Nanobody variants against a Parabacteroides LytTR family transcriptional regulator

A loop valine stands out in this site on the Parabacteroides LytTR family transcriptional regulator, offering a hydrophobic side chain between an aspartate and a phenylalanine. The binder is a nanobody of 116 residues.

Target sequence: MEILILKENSFVCSHKGGLVTFSYEDLVSIECEKPLIRLRLNEMTISIKTTLCNIENHLDVFFVRVNRQVIVNMKYAIQIISNPKEDRIQLKNGLEYKISERKKRNVRLSFLQYV

Starting nanobody: QVQLQESGGGLVQAGGSLRLSCVASGRTDSDETMVWFRQAPGKERKFVAAIRNRFTRYAESVKGRFTISRDNAKNTVHLQMNSLKPEDTAVYYCHSFSFSTFKDYWGKGTQVTVSS

Computed backbone of the complex, before any changes:
Amino acid sequence: MEILILKENSFVCSHKGGLVTFSYEDLVSIECEKPLIRLRLNEMTISIKTTLCNIENHLDVFFVRVNRQVIVNMKYAIQIISNPKEDRIQLKNGLEYKISERKKRNVRLSFLQYV
Amino acid sequence: QVQLQESGGGLVQAGGSLRLSCVASGRTDSDETMVWFRQAPGKERKFVAAIRNRFTRYAESVKGRFTISRDNAKNTVHLQMNSLKPEDTAVYYCHSFSFSTFKDYWGKGTQVTVSS
Repeated sequence: MEILILKENSFVCSHKGGLVTFSYEDLVSIECEKPLIRLRLNEMTISIKTTLCNIENHLDVFFVRVNRQVIVNMKYAIQIISNPKEDRIQLKNGLEYKISERKKRNVRLSFLQYV
Repeated sequence: QVQLQESGGGLVQAGGSLRLSCVASGRTDSDETMVWFRQAPGKERKFVAAIRNRFTRYAESVKGRFTISRDNAKNTVHLQMNSLKPEDTAVYYCHSFSFSTFKDYWGKGTQVTVSS
């Protein structure tokens, strides 16, 4: 049985046979790969069968979409890596994601307000 | 598709107040983030405040003096600016984005001038 309970500042979900709770502030990134959403924390990943619509109203202004699959919490961003073919965002937990061309301006502006 | 229109700028003496409005017209998303930026002459555009649902954020230089708010019924975002300083002089821009669209929107800006 899979459990997801969305509270105002935290969520409770099933993980490895138990229940865990996290603050939305602990989310580093969200990977949307139907039918799952993968919640990336600093040292843990939780996969839940749900949609972004169910959680997006709880996401602070720090969360921005960087590509079709990924939303990043900009509080965890270290740098934007630019090269001739693509931009990438590097996060404090070691993850990196491509920044889609259409999101490039918003991601850069959002990054600048937190560094 | 979405157009943003700022209003409420003008000339005010230091210590005074202004209320900026940003009206969104056209199709808007329910999950949008609305942001105020400002740009002084010869300087880069800088973050002022943002609102998304119940969440707000302020630049340190405006905390306690500025308040961002939203009237969803009128698709309008406001920036209440109190205790204005000459350093607040800038063109103020409204900006919108969401998780569901790849397009960002900018208003044309409204001038705020704070005289000493």

Numbering runs sequentially along each chain, with no antibody scheme. The valine, target V61, lies against the binder's CDR2. CDR3 covers the strand around target V64 and reaches the helix running from R102 to Q113, which the framework also meets. All structures here are predicted, and every change in binding is a computational model's judgment of them, with nothing measured. Each variant makes one swap in the incumbent, the best design so far.

Variant 1. D104S replaces a CDR3 aspartate that rests against target N106. The swap is predicted to impair binding and is dropped. The variant cannot be placed reliably on the target, so its contacts offer no explanation.

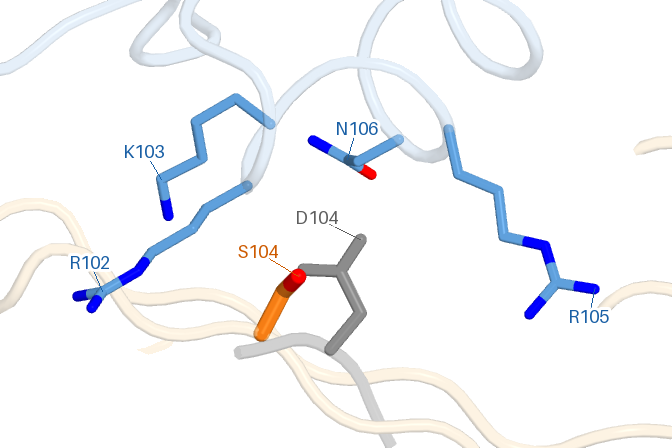
D104S near target R105 and N106, with the old side chain gray, the new one orange and target residues blue. Here and below, any dashes link polar atoms that lie close in one sampled model; some don't hold up in repeat predictions, and the text doesn't count them.

Variant 2. R52I changes a CDR2 arginine that hydrogen-bonds to the backbone of target E56 and L59. It comes out far behind in the prediction, and R52 stays. No dependable pose emerges, but isoleucine's short hydrocarbon side chain cannot donate hydrogen bonds, which probably costs the loop an anchor.

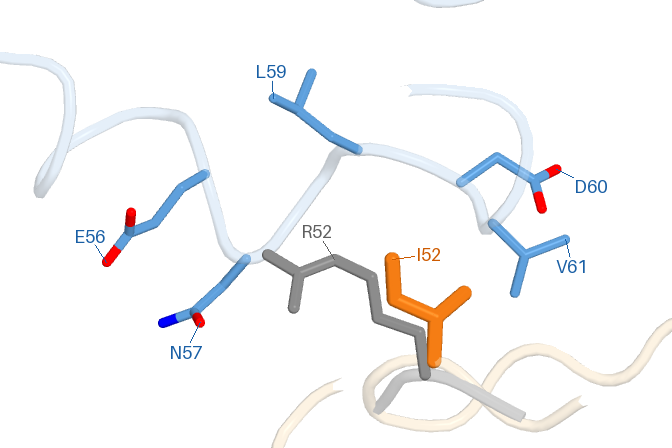
R52I laid onto the earlier design's pose, with target E56, L59 and V61.

Variant 3. R57E reverses the charge of a CDR2 residue lying on target V61 and F62. This is expected to hurt, so the starting design stands. The variant's placement is uncertain; a carboxylate may be a poor neighbor for these hydrophobic residues.

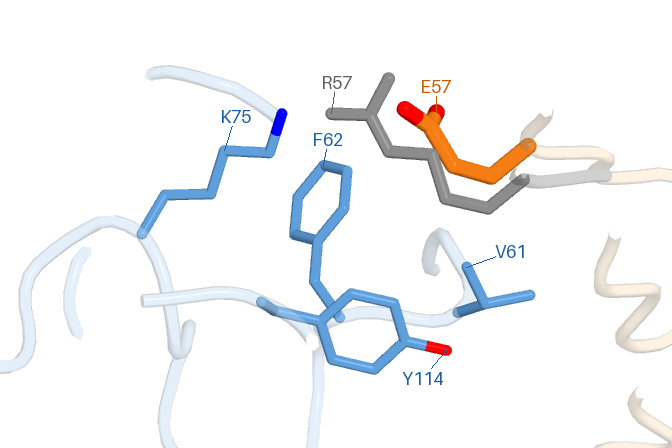
R57E with target V61, F62, K75 and Y114.

Variant 4. F99L alters a CDR3 residue that touches target E56, L59, F63, V64 and I71 and makes a backbone hydrogen bond to R65. The swap is predicted to improve binding greatly, and the variant becomes the incumbent. Leucine keeps the hydrogen bond and all the hydrophobic partners while clearing target E56. It likely fits this pocket without pressing a bulky ring against the acidic rim.

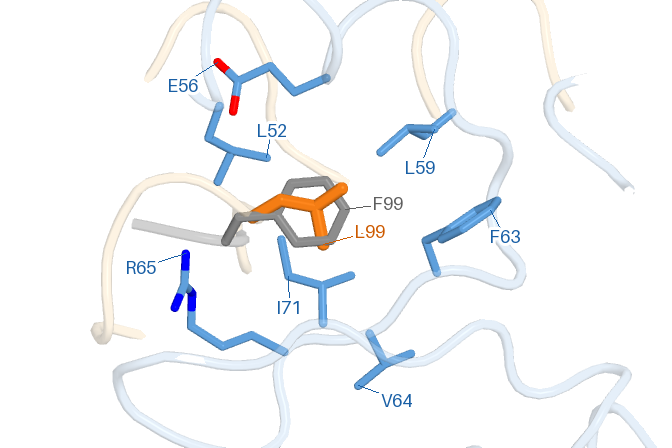
F99L among target E56, L59, F63, V64, R65 and I71.

Variant 5. L99I puts an isomer in place of the leucine nestled among target L59, F63, V64 and I71. In the prediction it falls behind, and L99 is kept. Isoleucine holds the backbone bond to target R65 but lies only against E56 and L59, while binder F102 loses target S100. Branching nearer the backbone seems to keep it from filling the pocket.

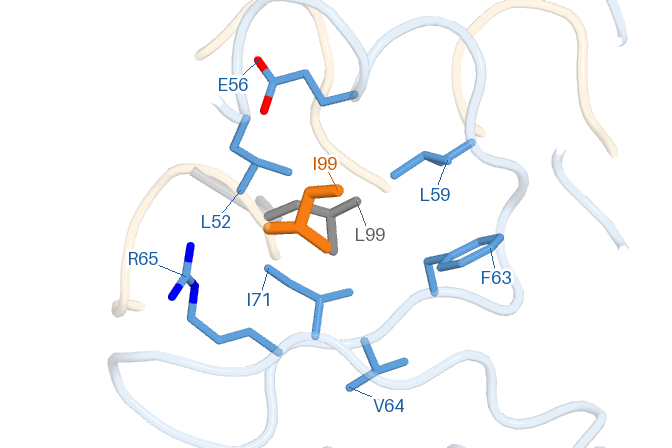
L99I among target E56, L59, F63, V64, R65 and I71.

Variant 6. D31N neutralizes a CDR1 aspartate that sits against the like charge of target E56. Predicted binding is about the same, so D31 remains. Asparagine still touches target E56 and hydrogen-bonds to target N57, while binder R52 trades its bond to the E56 backbone for one to D60. Either the repulsion is mild or the rearrangement may offset its relief.

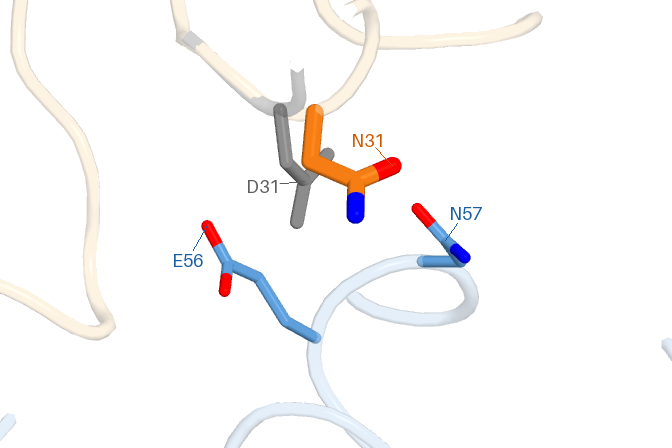
D31N beside target E56 and N57.

Variant 7. R54G removes a CDR2 side chain that lies along target E8, forming a salt bridge with it and a hydrogen bond to its backbone. The swap is expected to hurt badly and is discarded. The model finds no trustworthy pose. Loss of the hold on E8 is a likely cause, and glycine may also loosen the loop.

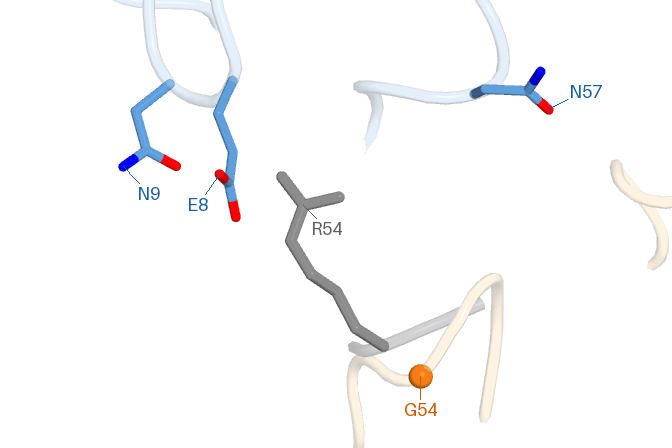
R54G laid onto the earlier design's pose, with target E8, N9 and N57.

Variant 8. F102D replaces a CDR3 ring spread across target R65, N67, R68, S100, R102 and K103. The variant comes out roughly level in the prediction, and F102 stays. Aspartate touches only target K103, preserving an existing backbone hydrogen bond to it. Attraction to this basic patch may make up for the lost packing.

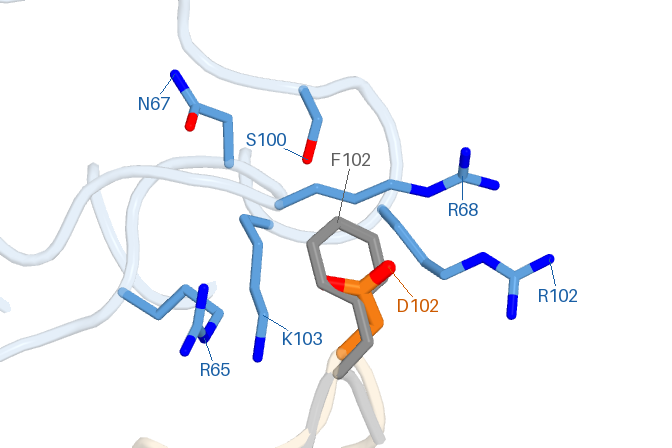
F102D with target R65, N67, R68, S100, R102 and K103.

Variant 9. I51Q changes a CDR2 residue that only grazes target V61. The prediction shows no real change, leaving I51 in place. Glutamine is just as marginal a contact, suggesting that this side chain contributes little to the interface.

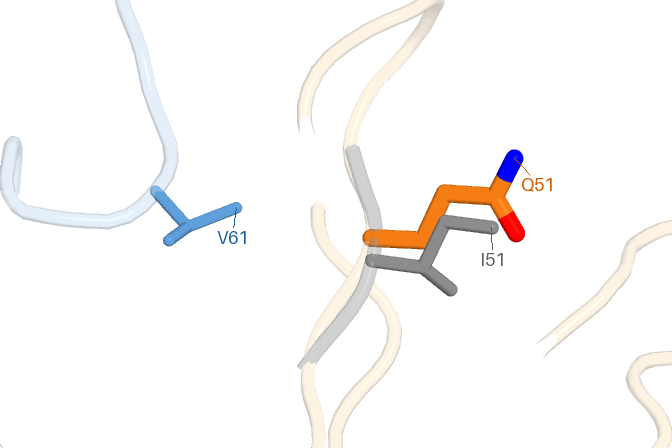
I51Q near target V61.

Variant 10. N53D puts a charge on a CDR2 residue that hydrogen-bonds to the backbone of target N57. It is predicted to impair binding severely, so N53 is retained. Aspartate finds no lasting contact and the pose shifts: binder R52 loses its bond to target E56, binder R57 leaves target F62, and binder F97 leaves target N106. The amide probably donates a hydrogen bond that positions the loop, which a carboxylate cannot do.

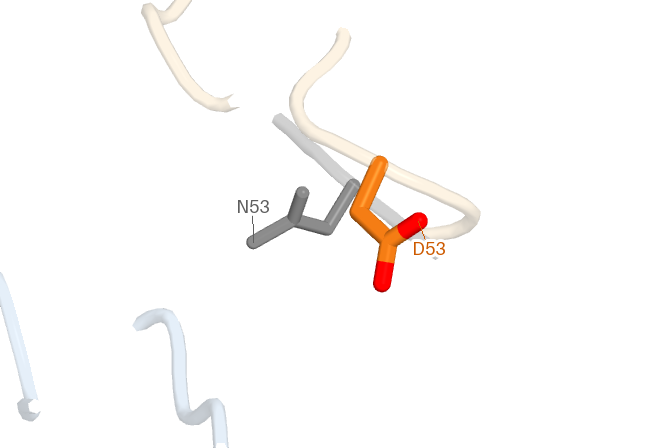
N53D with the old binder laid onto the new pose and no target residue close enough to draw.

Variant 11. K103D reverses the charge of a binder CDR3 lysine that brushes target R102 and the target's own K103. This variant comes out ahead in the prediction and takes over as incumbent. The aspartate forms a salt bridge with target R102, plausibly turning repulsion from the basic helix into attraction.

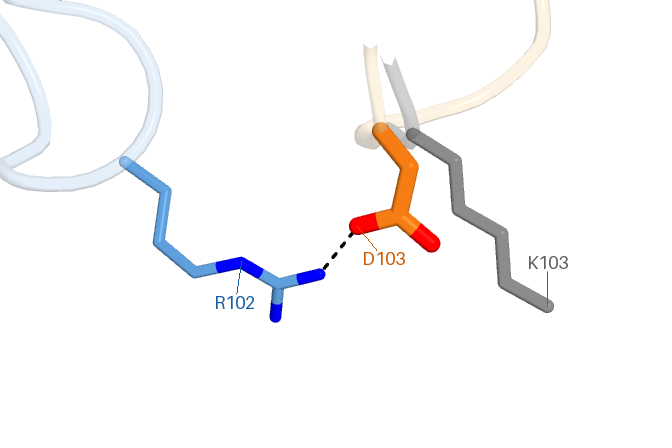
Binder K103D beside target R102.

Variant 12. R57L replaces the binder arginine that now contacts target V61, F62 and Y114 and hydrogen-bonds to the Q113 backbone. The swap is expected to hurt and is not kept. Leucine retains the packing without the hydrogen bond, so simply covering these hydrophobic residues appears insufficient.

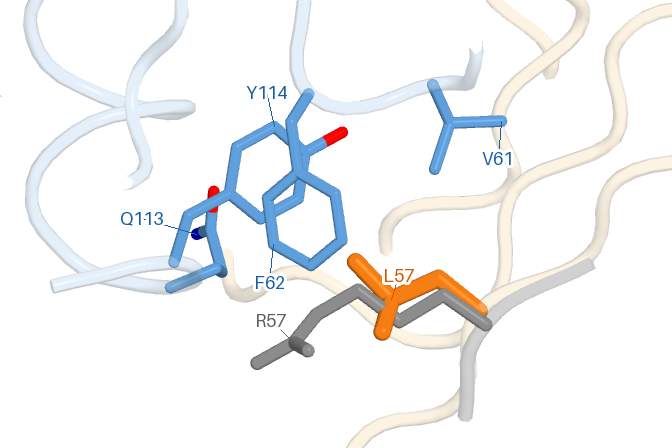
R57L with target V61, F62, Q113 and Y114.

Variant 13. R54D places an acid where the binder's arginine pairs with target E8 and, in this incumbent, also hydrogen-bonds to N9. The prediction puts it behind, and R54 stays. Aspartate makes no stable target contact, presumably because it is too short and shares the charge of E8.

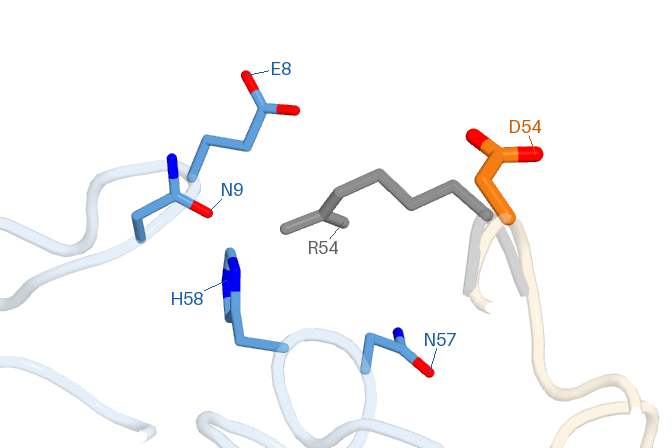
R54D with target E8, N9, N57 and H58.

Variant 14. R57M substitutes a flexible, neutral chain for the arginine that meets target V61, F62, Y114 and the Q113 backbone. It is predicted to impair binding, and the incumbent holds. Methionine touches the same residues but forms no hydrogen bond. A wholly nonpolar side chain may suit this spot poorly, though the contacts do not settle the matter.

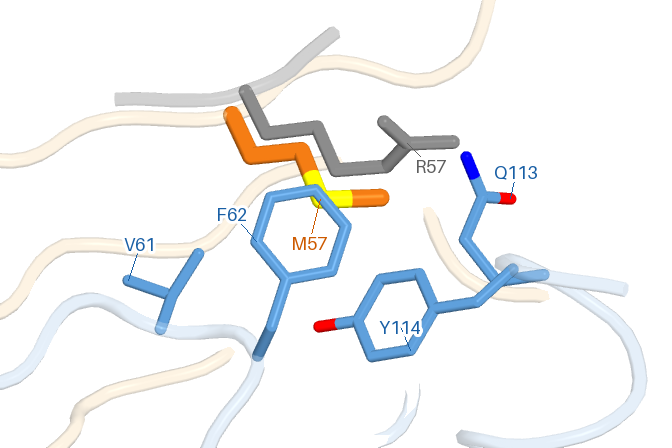
R57M with target V61, F62, Q113 and Y114.

Variant 15. R54F sets an aromatic ring in place of the arginine bonded to target E8 and N9. The variant comes out behind in the prediction and is set aside. Phenylalanine settles on no target residue, which suggests that bulk cannot stand in for arginine's charge and hydrogen bonding.

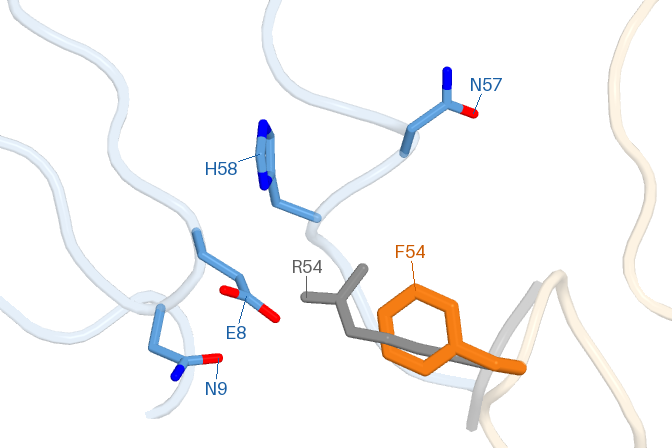
R54F with target E8, N9, N57 and H58.

Variant 16. R57H exchanges the arginine spanning target V61, F62, Q113 and Y114 for a compact, polar ring. The swap is expected to help and joins the incumbent. Histidine contacts only target F62, so the bond to Q113 is apparently dispensable. A favorable ring-to-ring contact is possible, but the contacts alone do not explain the gain.

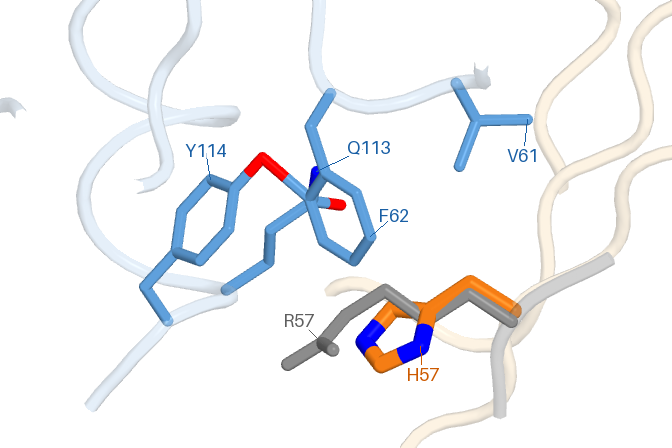
R57H with target V61, F62, Q113 and Y114.

The best design overall carries R57H, F99L and K103D. It comes out far ahead of the start in the prediction, with a confidently modelled interface.

Final nanobody: QVQLQESGGGLVQAGGSLRLSCVASGRTDSDETMVWFRQAPGKERKFVAAIRNRFTHYAESVKGRFTISRDNAKNTVHLQMNSLKPEDTAVYYCHSFSLSTFDDYWGKGTQVTVSS

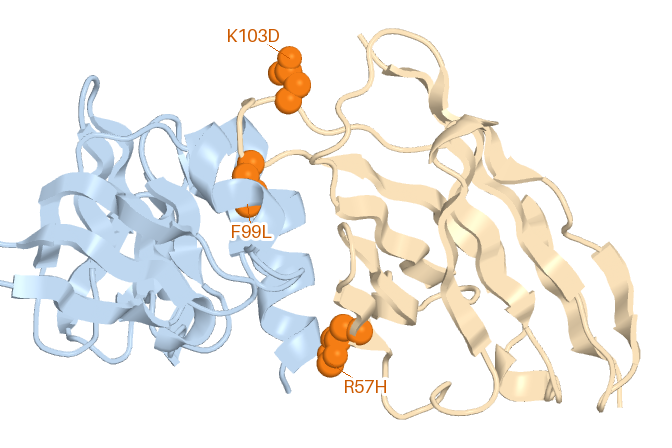
The final complex, with the target pale blue, the binder pale orange and side chains that differ from the start as orange spheres.

The predictions favor a CDR3 with leucine at binder position 99, filling the pocket of target L59, F63, V64 and I71, and aspartate at 103, paired with target R102. In CDR2 they favor hydrogen-bond donors: R52 and N53 for the target backbone from E56 to L59, and the positive R54 for target E8. At binder position 57, histidine against target F62 leads, followed by arginine.

Binder positions 31, 51 and 102 each tolerate the one swap tried, with no predicted gain. The predictions argue against phenylalanine or isoleucine at 99, serine at 104, and glutamate, leucine or methionine at 57. Their heaviest penalties fall on swaps that strip the hydrogen-bond donors from binder positions 52 to 54.